Interviewer: The target is acyl-CoA-binding protein from Deinococcus: MTSDIQAAFVRAQQDAQTLSKKPSNDVMLRLYALYKQGSGGDAGTERPGGFDFVGAAKYDAWDALRGKSTEDAQREYIELVRSLQAGS

The starting nanobody, numbered sequentially along its chain, is: QVQLVETGGGSVQAGDSLTLSCAASERILRRSVFGWYRQVPGKEREPVAALFQISGITNYADSVEGRFTISRDNAKNTMYLRMSSLKPEDTAVYYCAAIDITYEGIAIYYWGQGTQVTVSS

Co-folded model of the target and the binder:
């Protein structure tokens, strides 16, 4: 049962919205990727084509975490948010 | 702040090749999308090629596919556009871009100043 980690994961999502300084774009994309992996596991087959840079970059960041368990992604997300809070 | 500088533009004949370079002022983030765009006066800037650094996937506009190749050299912090079999319709100002994606899904573009490519028939 991982309900304590899931509760912390939900809290970290809320905390990410209230950071005093906006993280770098690299960190922001990593937060997105960890959120997606922690919420729904591995990326599916829905990679946007063409020049949808936003959609493709977000998919690629998520897909790079393929194979990471949802629990590990949630832990990494929580730790990343906590480090951003401490550094701000 | 990332600053990008294009070089390698010039005037060439149809059928010639030309390689554009894009030097970045600092290390390019692995999660960024790298792109080349072009603009003909009076028209919107259009994407020509993209390199998705995380996946290594490249995409090209239909009009240049098979003729242009985007690549990078991370040690030199430089991106390239190799253009072969150039046509007069490839005449444009070419811009490189680094494209960061925010958590909110907003694209943040860092543009170079552009370099002119002119292809005579």

Designer: Every structure and outcome here is computed, so the rankings reflect predicted interfaces and not measured affinities.

Interviewer: What does S55L do in the binder's CDR2?

Designer: It ranks worse than the starting design, which remains the current lead. Leucine replaces a small hydroxyl side chain with a larger, oily one. Neither version has a reliable predicted placement on the target, so contacts cannot explain the drop.

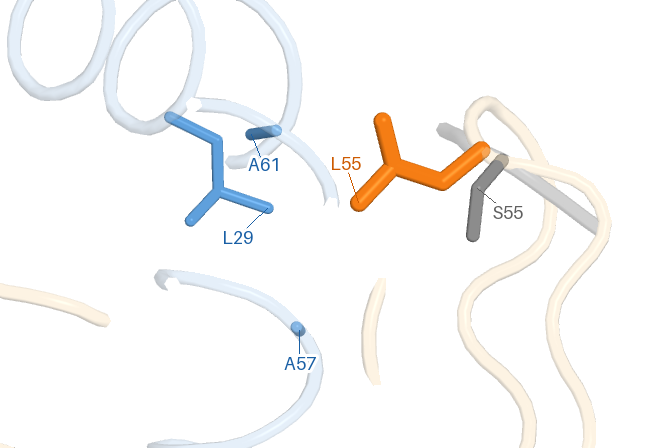
S55L near target L29, A57 and A61, with the old binder overlaid on the new pose, the old side chain gray, the new one orange and target residues blue. In every panel, a dashed line is a polar contact in that particular model; some don't hold up in repeat predictions, and the text doesn't count them.

Interviewer: And E104R, a charge reversal in CDR3?

Designer: It ranks about the same and is not kept. The binding pose is uncertain with either charge, so this says little about which the target prefers.

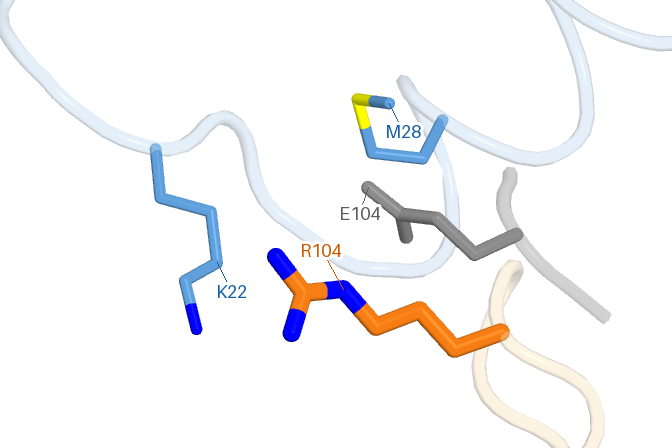
E104R with target K22 and M28.

Interviewer: How does N59F fare in CDR2?

Designer: It underperforms in silico. Phenylalanine gives up an amide that can donate and accept hydrogen bonds, but with both poses unresolved, I cannot point to a lost partner.

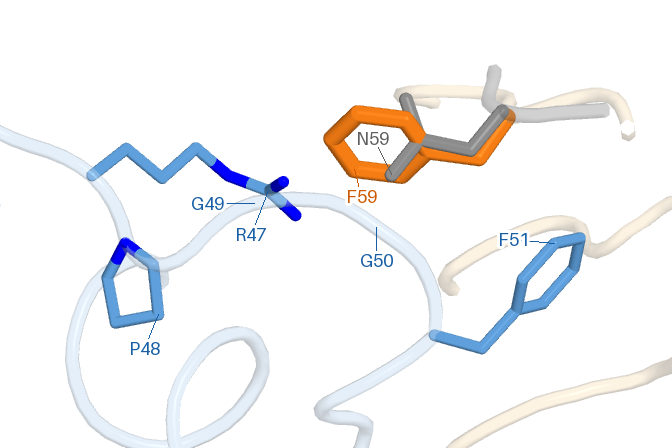
N59F beside target R47, P48, G49, G50 and F51.

Interviewer: What about shortening a CDR3 side chain with I99V?

Designer: Computed binding is essentially unchanged. The valine rests against target F53, a natural partner for a hydrophobic side chain, whereas the isoleucine version has no dependable pose. That contact brings no advantage in rank, and I99 stays.

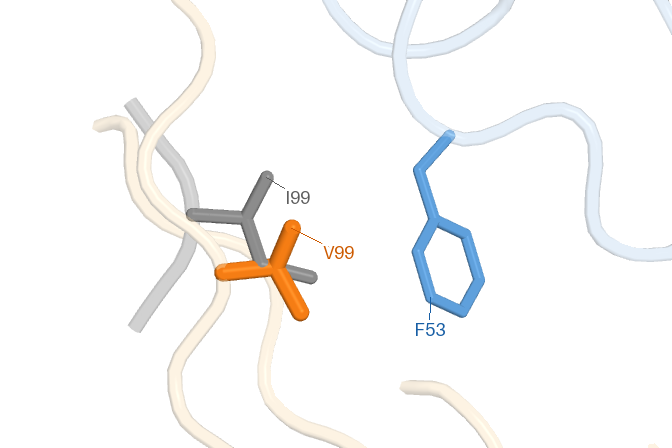
I99V with target F53.

Interviewer: What happens with F52Q in CDR2?

Designer: This variant is inferior by the score. An aromatic ring becomes a flexible polar amide. Losing hydrophobic surface may matter, although neither model is certain enough to show it.

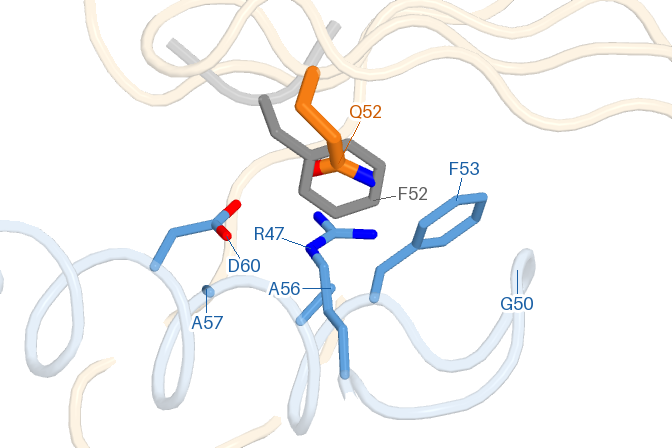
F52Q among target R47, G50, F53, A56, A57 and D60.

Interviewer: And A107P in CDR3?

Designer: It ranks level with the current lead, so the alanine stays. Proline restricts the backbone, but any stiffening of the loop leaves the nanobody's placement unsettled.

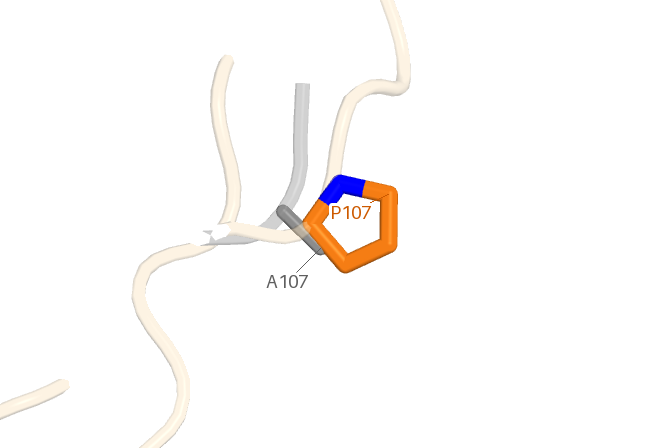
A107P, with the old binder overlaid on the new pose and no target residue close enough to draw.

Interviewer: How does A50F/S55G/D100L compare?

Designer: Computed binding goes down. The variant adds a ring and a flexible glycine in CDR2, and swaps an acid for leucine in CDR3. With simultaneous edits and no trustworthy pose, none can be singled out.

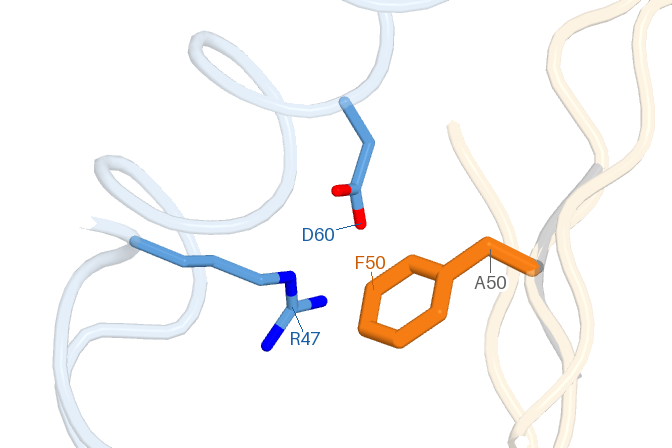
A50F with target R47 and D60, the old binder overlaid on the new pose.

Interviewer: What about S55V on its own?

Designer: It ranks worse, again without a settled pose. Both leucine and valine fall behind serine here, which suggests that this CDR2 position favors a small polar group.

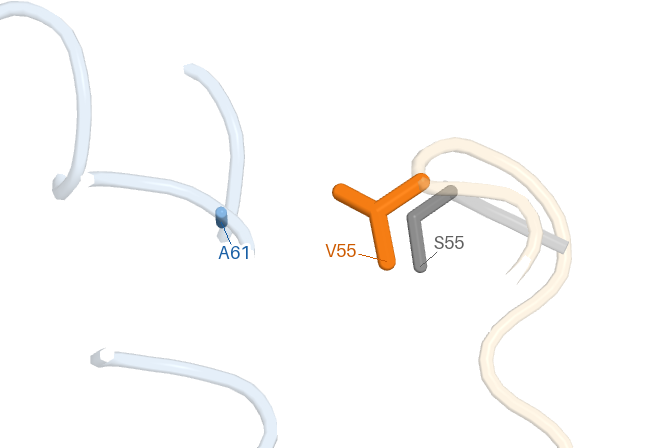
S55V near target A61, the old binder overlaid on the new pose.

Interviewer: And its neighbor, with I54M?

Designer: The result is roughly a tie. Methionine keeps the hydrophobic character in a more flexible, unbranched form, and the docking stays ambiguous. The starting design is still the current lead.

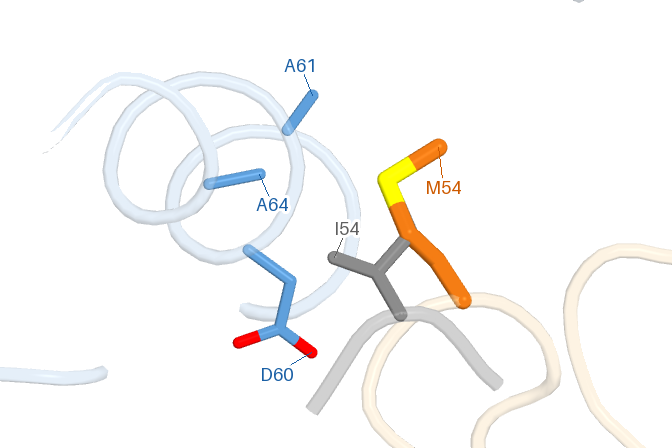
I54M with target D60, A61 and A64.

Interviewer: What does R31Y do in CDR1?

Designer: It outperforms the starting design in silico and becomes the current lead. A positive charge gives way to an aromatic ring. The earlier pose is unreliable and the tyrosine makes no consistent contact with the target, so the contacts leave this gain unexplained.

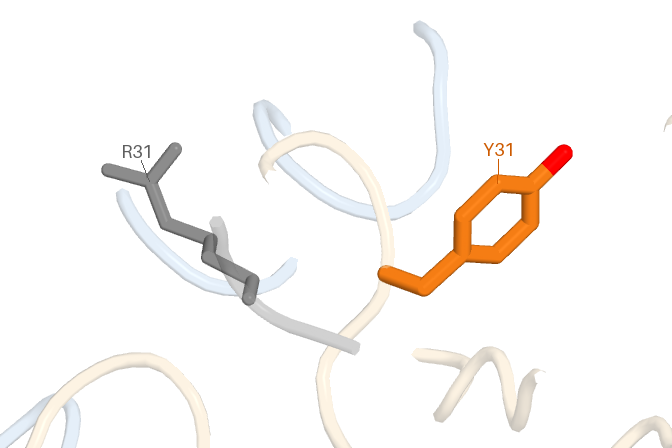
R31Y, with the old binder overlaid on the new pose and no target residue within drawing range.

Interviewer: With that in place, how does Y103S fare in CDR3?

Designer: It is superior by the score and is carried forward. The binder's tyrosine lies against target M28 and Y32. Serine keeps the M28 contact, gives up Y32, and gains a backbone hydrogen bond to target K58. The smaller residue may let the loop settle where that bond can form.

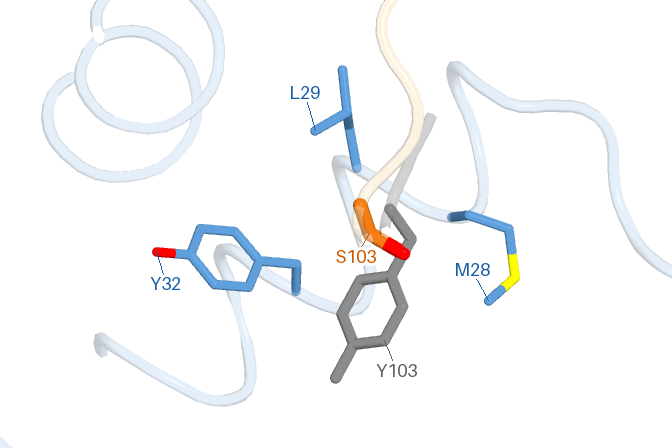
Y103S with target M28, L29 and Y32.

Interviewer: What about R30E in CDR1?

Designer: It underperforms in silico, so the arginine stays. R30 only brushes target S24 and D26, and glutamate has no persistent contact at all. A negative charge may be unwelcome near the acidic D26, though such faint contacts make that tentative.

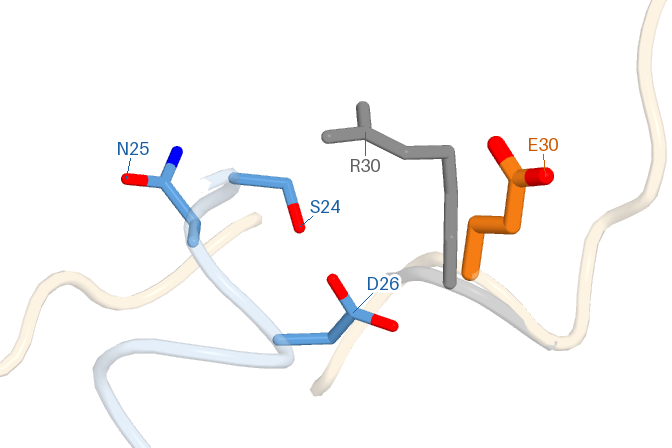
R30E near target S24, N25 and D26.

Interviewer: How does I99F/G105L/Y109M do, all within CDR3?

Designer: It ranks worse and is dropped. Binder position 99 contacts target F53 with either side chain. Position 105 goes from grazing target V54 to packing against target K58. However, M109 loses the tyrosine's contact with target F53, and binder F52 no longer touches target R47. Those losses may outweigh the added packing, but the edits cannot be judged separately.

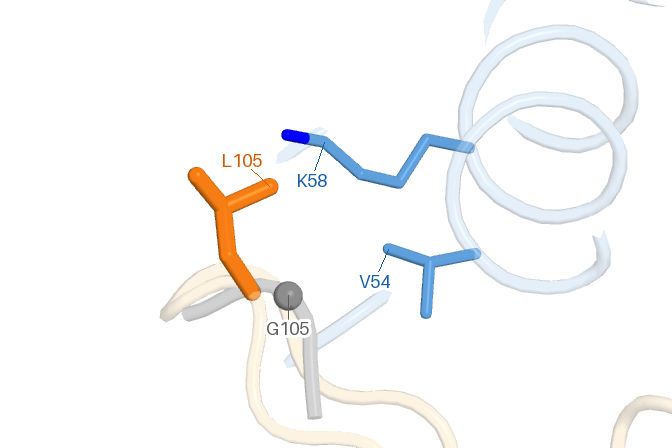
G105L with target V54 and K58.

Interviewer: What happens with F52I in CDR2?

Designer: Computed binding goes up sharply, making this the current lead. The phenylalanine contacts target R47, F53 and A56. Isoleucine leaves R47, keeps F53 and A56, and reaches A57 and D60. Its compact, branched shape plausibly fits better against a helix surface lined with small alanines.

The pose also shifts. Binder framework residues Y37 and P47 now meet target F53, and binder R30 gains a backbone hydrogen bond to target N25. Meanwhile, binder I99 and I101 leave target F53, and binder A50 leaves target F51. The benefit may therefore come from reseating the whole nanobody.

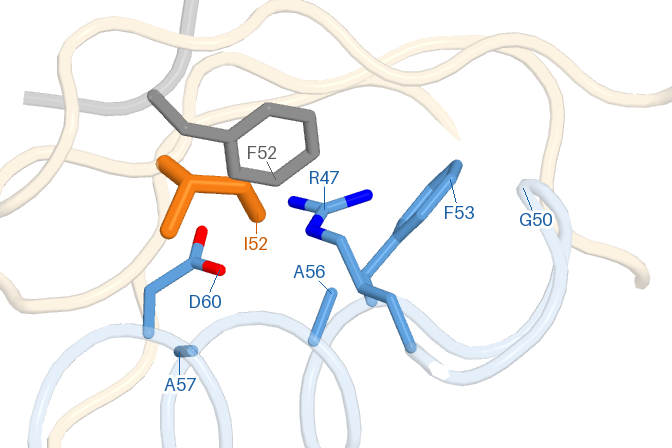
F52I among target R47, G50, F53, A56, A57 and D60.

Interviewer: And I54V/I57V/D100A, across CDR2 and CDR3?

Designer: This variant ranks better, and all three edits join the current lead. Binder V54 keeps the isoleucine's contacts with target D60 and A61. Binder V57 only skims target R47 and D60, where isoleucine packs against R47. Binder position 100 touches target N25 both before and after losing its charge, and binder Y31 now meets N25 too. Smaller side chains may ease the fit, but no edit can take individual credit.

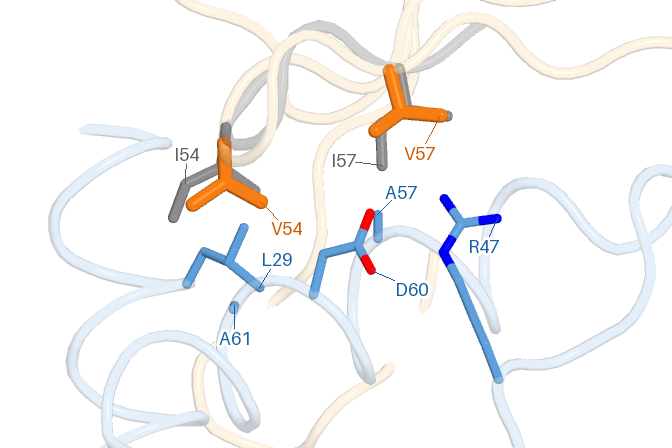
I54V and I57V with target L29, R47, A57, D60 and A61.

Interviewer: What does I52L/G105E/Y110W do?

Designer: It is far inferior by the score and is discarded. In the current lead, binder I52 sits against target F53, A56, A57 and D60, G105 makes a backbone hydrogen bond to target K58, and Y110 just grazes target K22. The variant has no reliable pose. Leucine branches differently from isoleucine, glutamate limits the backbone shapes available to glycine, and tryptophan adds bulk. Any of these could be responsible.

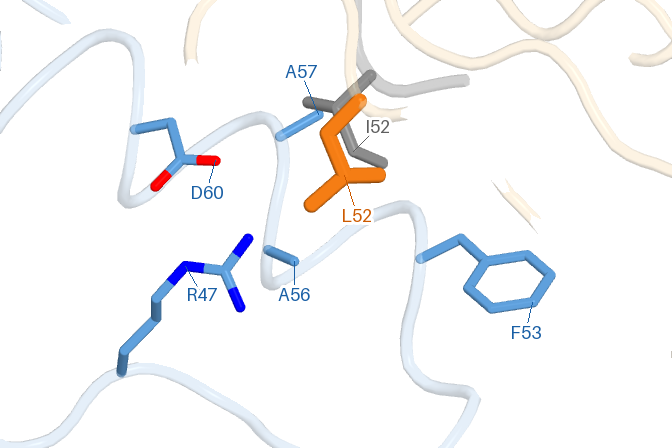
I52L with target R47, F53, A56, A57 and D60.

Interviewer: How does R30Y compare in CDR1?

Designer: Computed binding holds about steady, and R30 is retained. The backbone hydrogen bond to target N25 persists, and binder V54 picks up a contact with target L29. Taken with the earlier glutamate variant, this suggests that position 30 needs no positive charge but may dislike a negative one.

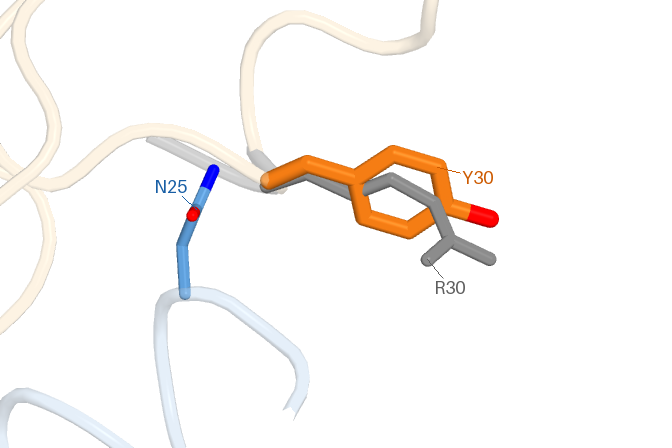
R30Y with target N25.

Interviewer: What about I52R in CDR2?

Designer: It underperforms heavily in silico, so the isoleucine stays. Arginine forms a salt bridge with target D60, hydrogen-bonds to the backbone of target A56, and still touches A57. But the packing on target F53 disappears. Binder V54 also loses target A61, binder S55 loses its packing on D60, and binder N59 loses its hydrogen bond to target R47. The long, charged side chain appears to disturb the fit of CDR2 more than its salt bridge can repay.

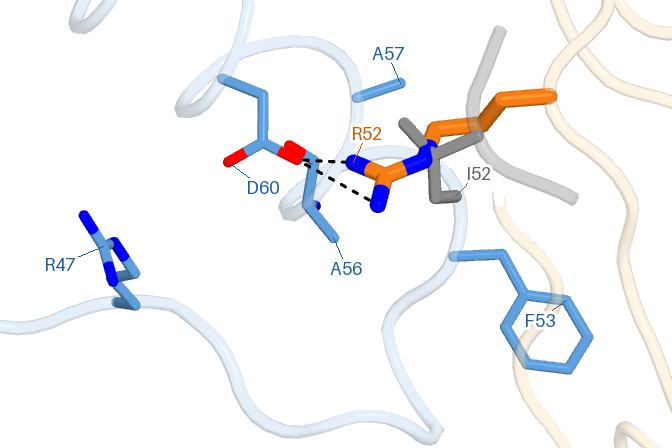
I52R with target R47, F53, A56, A57 and D60.

Interviewer: And S32I in CDR1?

Designer: It ranks far worse and is not adopted. Serine lightly touches target L29 and A57, while isoleucine presses against target N25, L29, V54 and A57. Binder V54 also gains target L29. Elsewhere, binder Y37 loses target F53, and binder N59 loses its hydrogen bonds to target R47 and the G50 backbone. I infer that the extra bulk acts as a wedge, adding local packing while prying other parts of the interface apart.

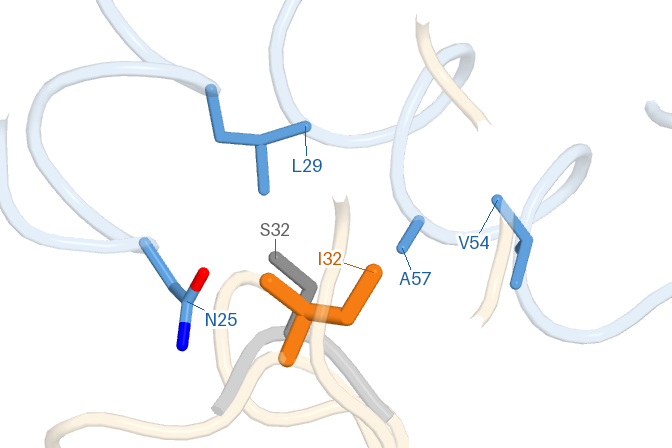
S32I with target N25, L29, V54 and A57.

Interviewer: Which design is best overall?

Designer: The one carrying R31Y/F52I/I54V/I57V/D100A/Y103S. It ranks far better than the start, and its interface is predicted with confidence. Its sequence is: QVQLVETGGGSVQAGDSLTLSCAASERILRYSVFGWYRQVPGKEREPVAALIQVSGVTNYADSVEGRFTISRDNAKNTMYLRMSSLKPEDTAVYYCAAIAITSEGIAIYYWGQGTQVTVSS

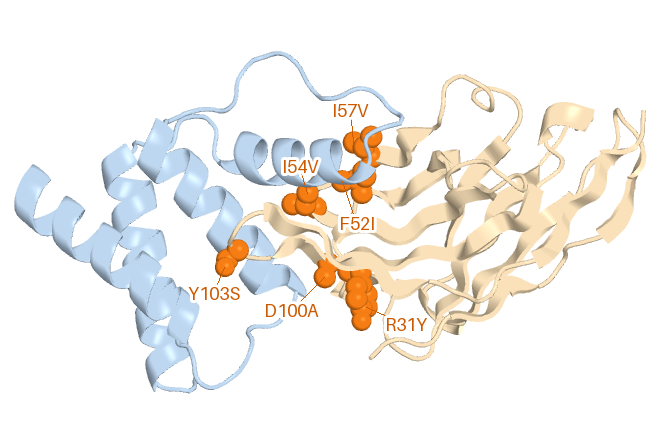
The whole final complex, with the target pale blue, the binder pale orange and side chains that differ from the start as orange spheres.

Interviewer: What does this target want from a binder?

Designer: The predictions favor a hydrophobic cradle around target F53, built from binder V33, Y37, P47, A50 and I52 and edged by N59, so framework residues take part alongside the loops. Position 52 does best with compact, branched isoleucine. Binder I99, I101 and A107 supply more nonpolar surface against target V54, with I101 also reaching target L29 and K58, while binder V54 covers target D60 and A61.

Around that core, the models favor well-placed hydrogen bonds. Binder S55 bonds to target D60, and N59 to target R47 and the G50 backbone, which may explain why nonpolar replacements at those positions rank worse. Backbone bonds link binder R30 to target N25 and G105 to target K58. Binder Y31 and A100 also rest on N25, and a small serine suits position 103, which ends up against target L31.

The predictions argue against added bulk at binder position 32, glutamate at 30, and glutamine or arginine at 52. They favor preserving the fit across the whole interface over gaining a salt bridge or extra packing at one spot.